# Side-chain recognition of a bacterial UBP-type domain by a nanobody

The target was a bacterial UBP-type domain-containing protein.

Target sequence: MTATVDPHLMYVRNVLPRTPQGCEECLVGGSSWPHLRLCPRCGHVGCCDSSPMRHASRHAHAVGDPIVESYEPGENWRWCYVDQAFA

Starting nanobody, numbered sequentially along the chain: QVQLQESGGGLVQPGGSLRLSCAASGRIDSSDVMSWFRQAPGKEREFVATALWSTGSAFYADSVQGRFTVSRDNAKNTVYLQMNSLKPEDTAVYYCAISRDPLHFYYPDYWGQGTQVTVSS

Structure prediction before any mutation:
Amino acid sequence: MTATVDPHLMYVRNVLPRTPQGCEECLVGGSSWPHLRLCPRCGHVGCCDSSPMRHASRHAHAVGDPIVESYEPGENWRWCYVDQAFA
Amino acid sequence: QVQLQESGGGLVQPGGSLRLSCAASGRIDSSDVMSWFRQAPGKEREFVATALWSTGSAFYADSVQGRFTVSRDNAKNTVYLQMNSLKPEDTAVYYCAISRDPLHFYYPDYWGQGTQVTVSS
């Protein structure tokens, strides 16, 4: 049985988080984050859309990286912003 | 406000199948996800599966991938969990839940009351 795979997963790389301790932009600006996201193409770590600054989704739109994954312990999901679907 | 009611739980032998239903009353938005969680005695509640209300796009916990299928019937405001190849480890109370943000499905906004599934010889 074959499953449909989101084609944007082709952009996923084996990258290390650039700022493992937290949201890259929030660390510079002194803000806090409720949940973290990782860009698996470039390693950007950003805060979720529940935060006022929404750095992860803003990063994705600015650089055109279509896939985000959770950077929370025990979570292993990915999301495609282009297809608005779990990947 | 949304109210959730699970049904379809019961006793089944290992290798058997069950289908759970979760009927929602109130407003369901196109960006909502409807999710299933479960809690076995003495364990923390754990994620099972989620589906985007608008499209049915789904994500599954590793432990149920390939055995469980989530689906929905938009006309009936109902989500289903088809559970196949059931194992004793699947014994738990199963909860339906809704999150208003699809990327926040681990942190639901509304919970159902639960339905018991027991897998035993």

All structures and binding effects described here came from computation, not from measurement.

## 1. F59->L

The CDR2 edit F59->L ranked about level with the starting design, which remained the incumbent. Binder F59 had rested against target N76, W77 and F86. Leucine kept both aromatic partners and gave up N76. This suggested that a smaller hydrophobic side chain could do the essential work here, and that the contact with N76 added little.

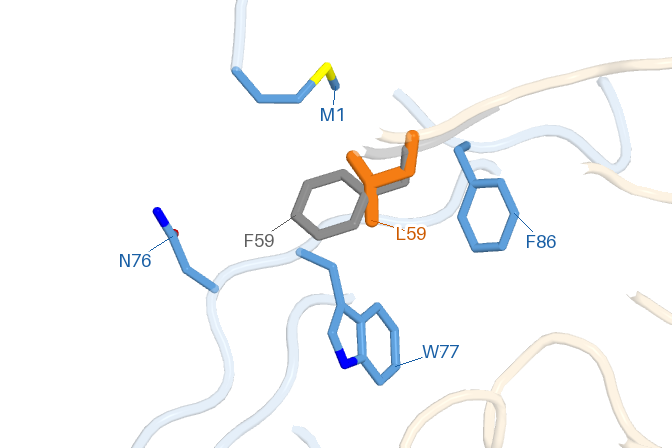
F59->L, with the old side chain in gray, the new one in orange, and target residues including N76, W77 and F86 in blue. Dashes in these pictures mark polar contacts in a single prediction; only those that persist from model to model count as bonds in the text.

## 2. H104->Q

In CDR3, H104->Q was predicted to improve binding, and the mutant became the incumbent. Histidine had lain against target H35 and formed hydrogen bonds to it and to target S50. Glutamine kept the hydrogen bond to H35 and exchanged S50 for target R37. Its flexible side chain ends in an amide whose oxygen readily accepts a hydrogen bond, which probably made it a better partner for the arginine.

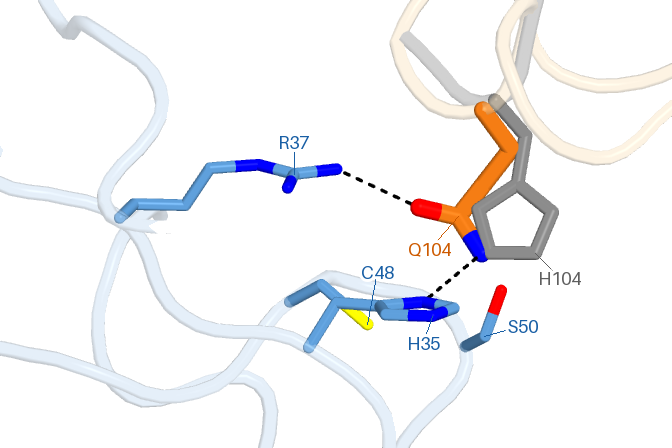
H104->Q beside target H35, R37, C48 and S50.

## 3. A58->N

The A58->N mutant ranked worse than the incumbent and was dropped. Both alanine and asparagine at this CDR2 position only grazed target F86. Elsewhere, binder V33 lost its contact with F86, while binder L52 settled against target W79. A small shift of the interface may have been responsible, since the contacts of the edited residue did not explain the result.

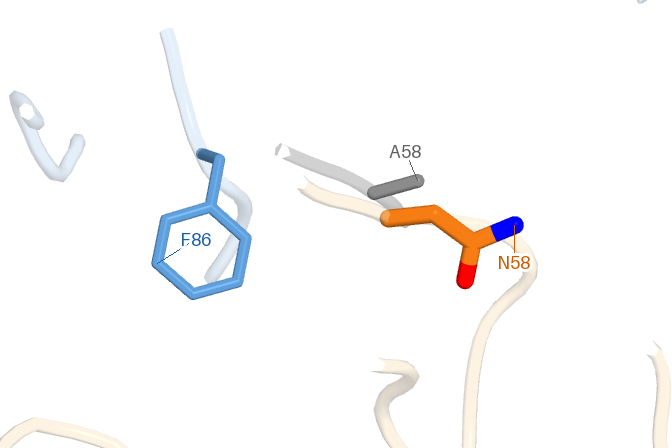
A58->N near target F86.

## 4. T50->S + L52->H + Q104->I

The combination T50->S + L52->H + Q104->I was far inferior by the score and was not kept. In CDR2, the new serine still touched target F86, and histidine met target W79 more fully than leucine had. In CDR3, isoleucine could not replace glutamine's hydrogen bonds to target H35 and R37.

Binder T55 gained contact with target Q84, including a hydrogen bond to its backbone, but binder V33 left F86, and binder D101 came close to the like charge of target D49. Placing a hydrocarbon in the polar site was a plausible cause of the decline, although the three edits could not be separated.

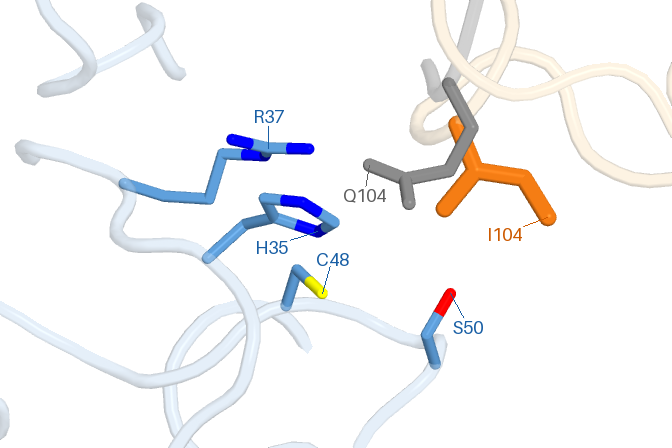
Q104->I among target H35, R37, C48 and S50.

## 5. V33->L + A58->N + D101->E

With V33->L + A58->N + D101->E, the nanobody was predicted to bind better, and all three edits passed into the incumbent. In CDR1, leucine maintained valine's contact with target F86, while binder N58 stayed at the fringe of that ring. In CDR3, D101 had scarcely reached target D49 and S50, whereas glutamate, longer by one methylene, formed a hydrogen bond to that serine. Binder P102 moved from target W79 to D49, and binder Q104 came to rest against target H35.

The added reach at position 101 or the added bulk at position 33 may have helped. Since A58->N had ranked worse alone, it may simply have been carried along.

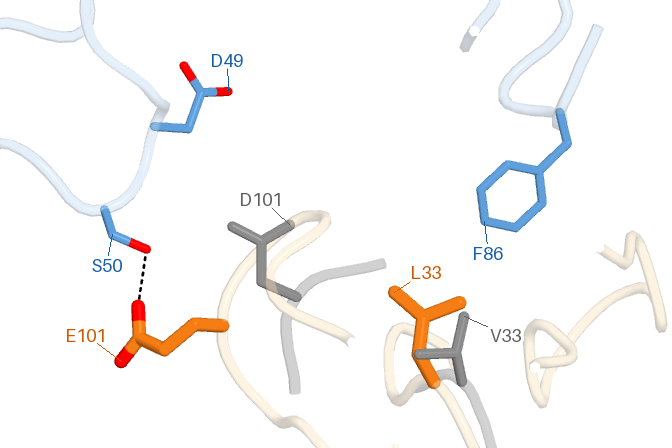
V33->L + D101->E with target D49, S50 and F86.

## 6. N58->Q + F59->H

The pair N58->Q + F59->H was expected neither to help nor to hurt appreciably, so the incumbent stood. Glutamine remained as marginal to target F86 as asparagine had been. Histidine at binder position 59 behaved like the earlier leucine, retaining target W77 and F86 and releasing N76. This part of CDR2 appeared to accept different side chains, provided that they covered the two rings.

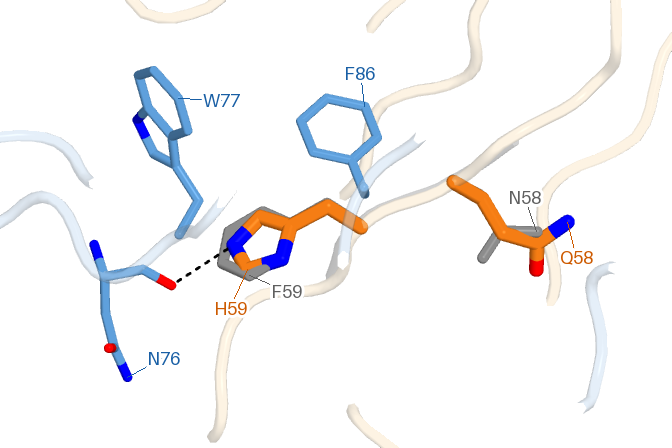
N58->Q + F59->H beside target N76, W77 and F86.

## 7. F105->Y

The CDR3 edit F105->Y was predicted to impair binding severely and was discarded. Binder F105 had nestled against target W77 and F86, but the mutant could not be placed reliably on the target, so its contacts were unknown. Tyrosine adds only a hydroxyl group. One possible reading was that the aromatic site offered that group neither room nor a hydrogen-bonding partner.

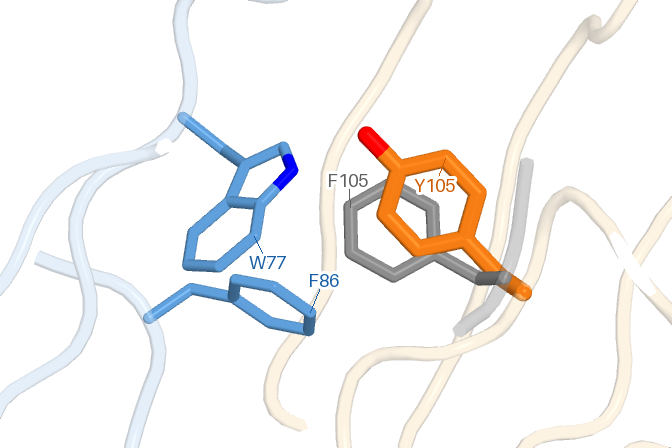
F105->Y with target W77 and F86.

## 8. F105->W

At the same position, F105->W ranked far worse, and the incumbent kept its phenylalanine. Again, no trustworthy arrangement of the complex emerged to show what became of the contacts with target W77 and F86. Tryptophan and tyrosine are both larger than phenylalanine and both carry a polar group, so either a size limit or a need for nonpolar surface could have accounted for the two results.

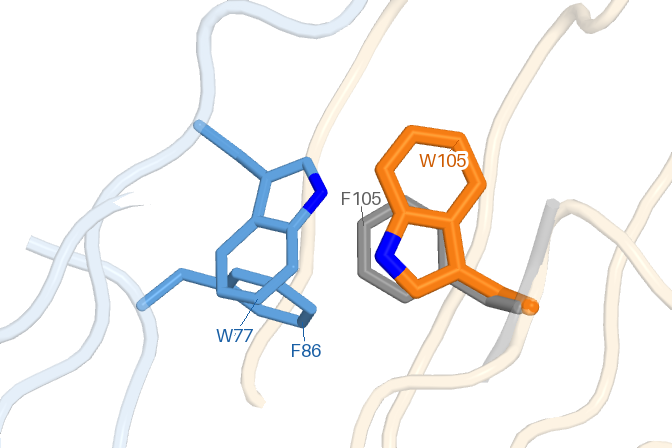
F105->W with target W77 and F86.

## 9. Q104->E + F105->M

The mutant Q104->E + F105->M was superior by the score and replaced the incumbent. Glutamate preserved the hydrogen bond and close contact with target H35, and turned the hydrogen bond with target R37 into a salt bridge. Methionine took over phenylalanine's place against target W77 and F86.

Both edits made chemical sense: a carboxylate complements arginine's positive charge, and a flexible thioether can mold itself to aromatic rings. Neither was tried alone, so the gain belonged to the pair.

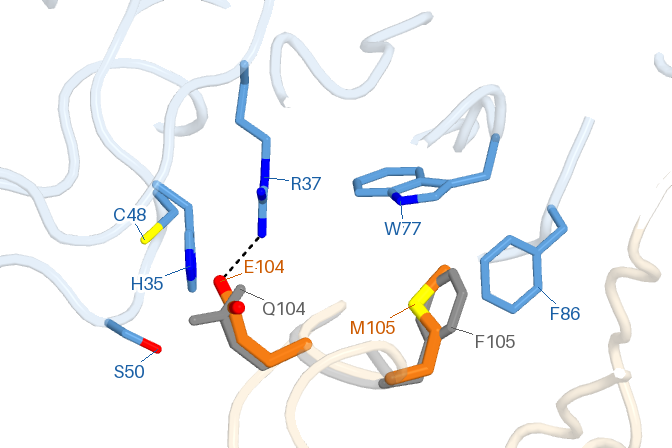
Q104->E + F105->M with target H35, R37, C48, S50, W77 and F86.

## 10. L52->N

The CDR2 edit L52->N was expected to hurt binding and was not retained. Leucine had made only glancing contact with target W79 and Q84, and asparagine brushed W79 alone. Such faint contacts explained little. Leucine may have sheltered the edge of the tryptophan or supported its own loop in a way that a polar amide could not.

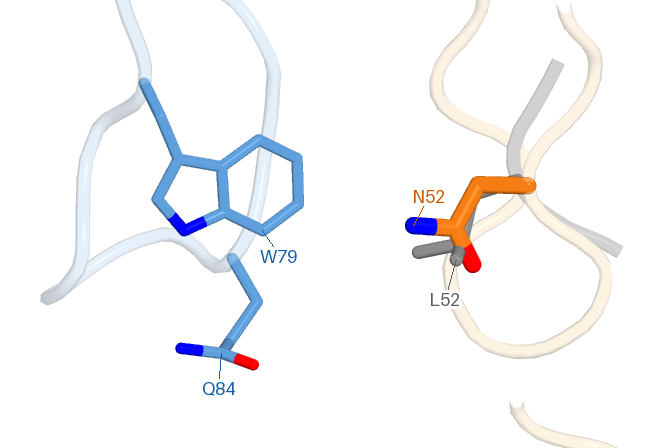
L52->N near target W79 and Q84.

## 11. F59->H + L103->V + M105->L

Combining F59->H + L103->V + M105->L gave a mutant predicted to bind much worse, leaving the incumbent in place. Histidine kept the partners of binder F59 and added a hydrogen bond to target N76. Leucine at position 105 still met target W77 and F86, and binder E104 gained a hydrogen bond and packing with target S50.

The visible loss was at CDR3 position 103. Valine retained the backbone hydrogen bond to target R37 and the contacts with target W77 and W79, but no longer reached F86. A poorer fit of the two branched replacements in CDR3 may have outweighed the new hydrogen bonds, though no single edit could be blamed.

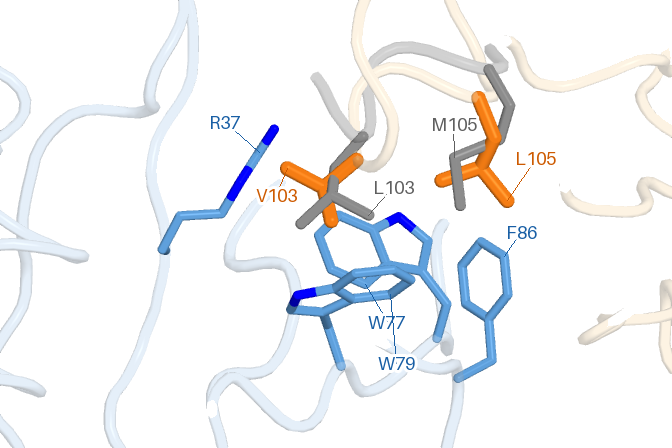
L103->V + M105->L among target R37, W77, W79 and F86.

## 12. T50->S + E101->Q

The T50->S + E101->Q mutant ranked far worse and was set aside. Without threonine's methyl group, binder position 50 barely reached target F86. Glutamine kept glutamate's hydrogen bond to target S50. Binder L52 gained contact with target W79, but binder D62, P102 and L103 lost their respective contacts with target N76, D49 and F86. These scattered losses suggested that one or both edits had changed how the whole nanobody was seated.

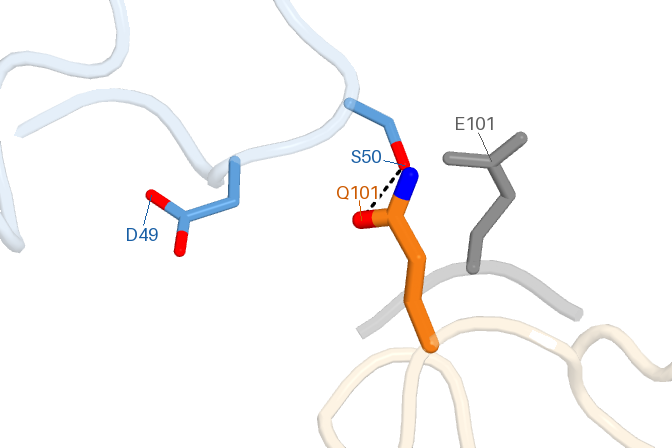
E101->Q beside target D49 and S50.

## 13. Y106->Q

By the score, Y106->Q was inferior, and tyrosine stayed. This CDR3 residue had lain across target E75 and W77, whereas glutamine touched only E75. With no other edit present, the likeliest explanation was the loss of a broad ring surface against the tryptophan.

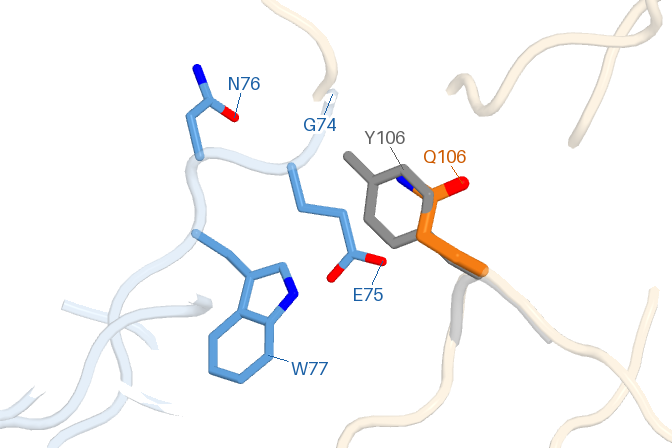
Y106->Q with target G74, E75, N76 and W77.

## 14. T50->A + L52->N + Y106->F

Together, T50->A + L52->N + Y106->F were predicted to impair binding greatly, and none was adopted. Phenylalanine reproduced tyrosine's contacts with target E75 and W77. In CDR2, however, alanine lost target F86, and asparagine made no lasting contact with the target. Suspicion therefore fell on CDR2, especially as L52->N had already ranked worse alone, but a role for the tyrosine hydroxyl could not be excluded.

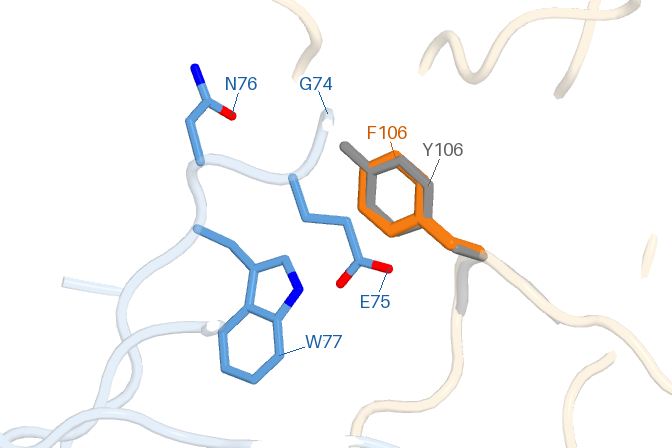
Y106->F with target G74, E75, N76 and W77.

## 15. L103->T + M105->V + Y106->K

The CDR3 edits L103->T + M105->V + Y106->K ranked much worse, and the incumbent was unchanged. Threonine, like valine before it at position 103, kept target R37, W77 and W79 but fell short of F86. Valine at position 105 still touched W77 and F86. Lysine stayed against target E75 and formed a hydrogen bond to the backbone of target G74, but abandoned W77.

The rest of the loop also adjusted. Binder P102 returned from target D49 to W79, binder E104 replaced E101 as the partner of target S50, and binder Y107 lost its hydrogen bond to E75. Thinner hydrophobic cover over the target's aromatic rings was a reasonable explanation for the combined effect.

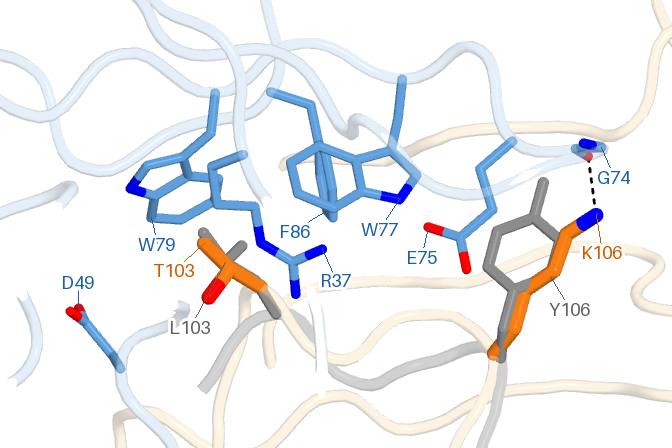
L103->T + Y106->K with target R37, D49, G74, E75, W77, W79 and F86.

## 16. S57->Y + F59->L + E104->H

The mutant S57->Y + F59->L + E104->H was predicted to bind far worse and was rejected. It yielded no dependable model of the complex. In the incumbent, S57 of CDR2 sat against target A85 and formed a hydrogen bond to the backbone of target F86, a close approach that tyrosine might have obstructed. Histidine also removed the negative charge that had paired with target R37. As F59->L had been neutral in the starting design, the other two edits were the likelier causes.

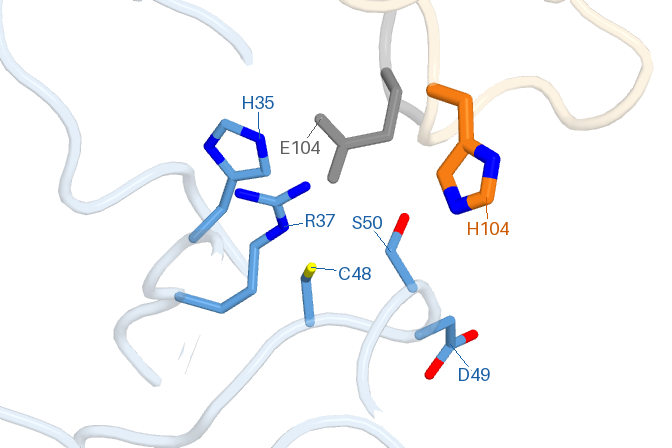
E104->H among target H35, R37, C48, D49 and S50.

## The final design and what the target favored

The best design was the ninth mutant, which differed from the start by V33->L + A58->N + D101->E + H104->E + F105->M. It ranked far better than the starting nanobody, and its interface was modelled with confidence.

Final sequence: QVQLQESGGGLVQPGGSLRLSCAASGRIDSSDLMSWFRQAPGKEREFVATALWSTGSNFYADSVQGRFTVSRDNAKNTVYLQMNSLKPEDTAVYYCAISREPLEMYYPDYWGQGTQVTVSS

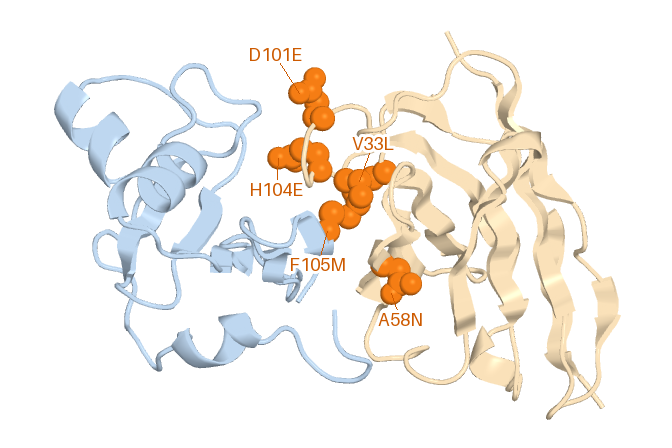
The whole final complex, with the target in pale blue, the binder in pale orange, and side chains that differ from the start as orange spheres.

The predictions favored well-fitted hydrophobic cover over target W77, W79 and F86. On the binder, this meant leucine at 103 to reach all three rings, methionine or phenylalanine at 105, and an aromatic ring at 106. Binder L33, T50 and F59 completed the cover around F86, with position 59 appearing to tolerate leucine or histidine.

Beside this patch, the predictions favored a partner for target H35 and R37 at binder position 104. Glutamine ranked better than histidine, and glutamate supplied a salt bridge in the best design. Further hydrogen bonds joined binder S57, D62, E101 and Y107 to the target's F86 backbone, N76, S50 and E75, respectively, although their separate worth was not established.

The clearest things to avoid in the binder were tyrosine or tryptophan at 105, glutamine at 106 and asparagine at 52. Asparagine at 58 also ranked worse alone, despite its place in the final design. Evidence from combined edits alone argued against shrinking T50, shortening L103, enlarging S57 or making position 104 nonpolar. Mutants that gained hydrogen bonds while losing contact with target W77 or F86 ranked worse, so the predictions favored keeping those rings covered first.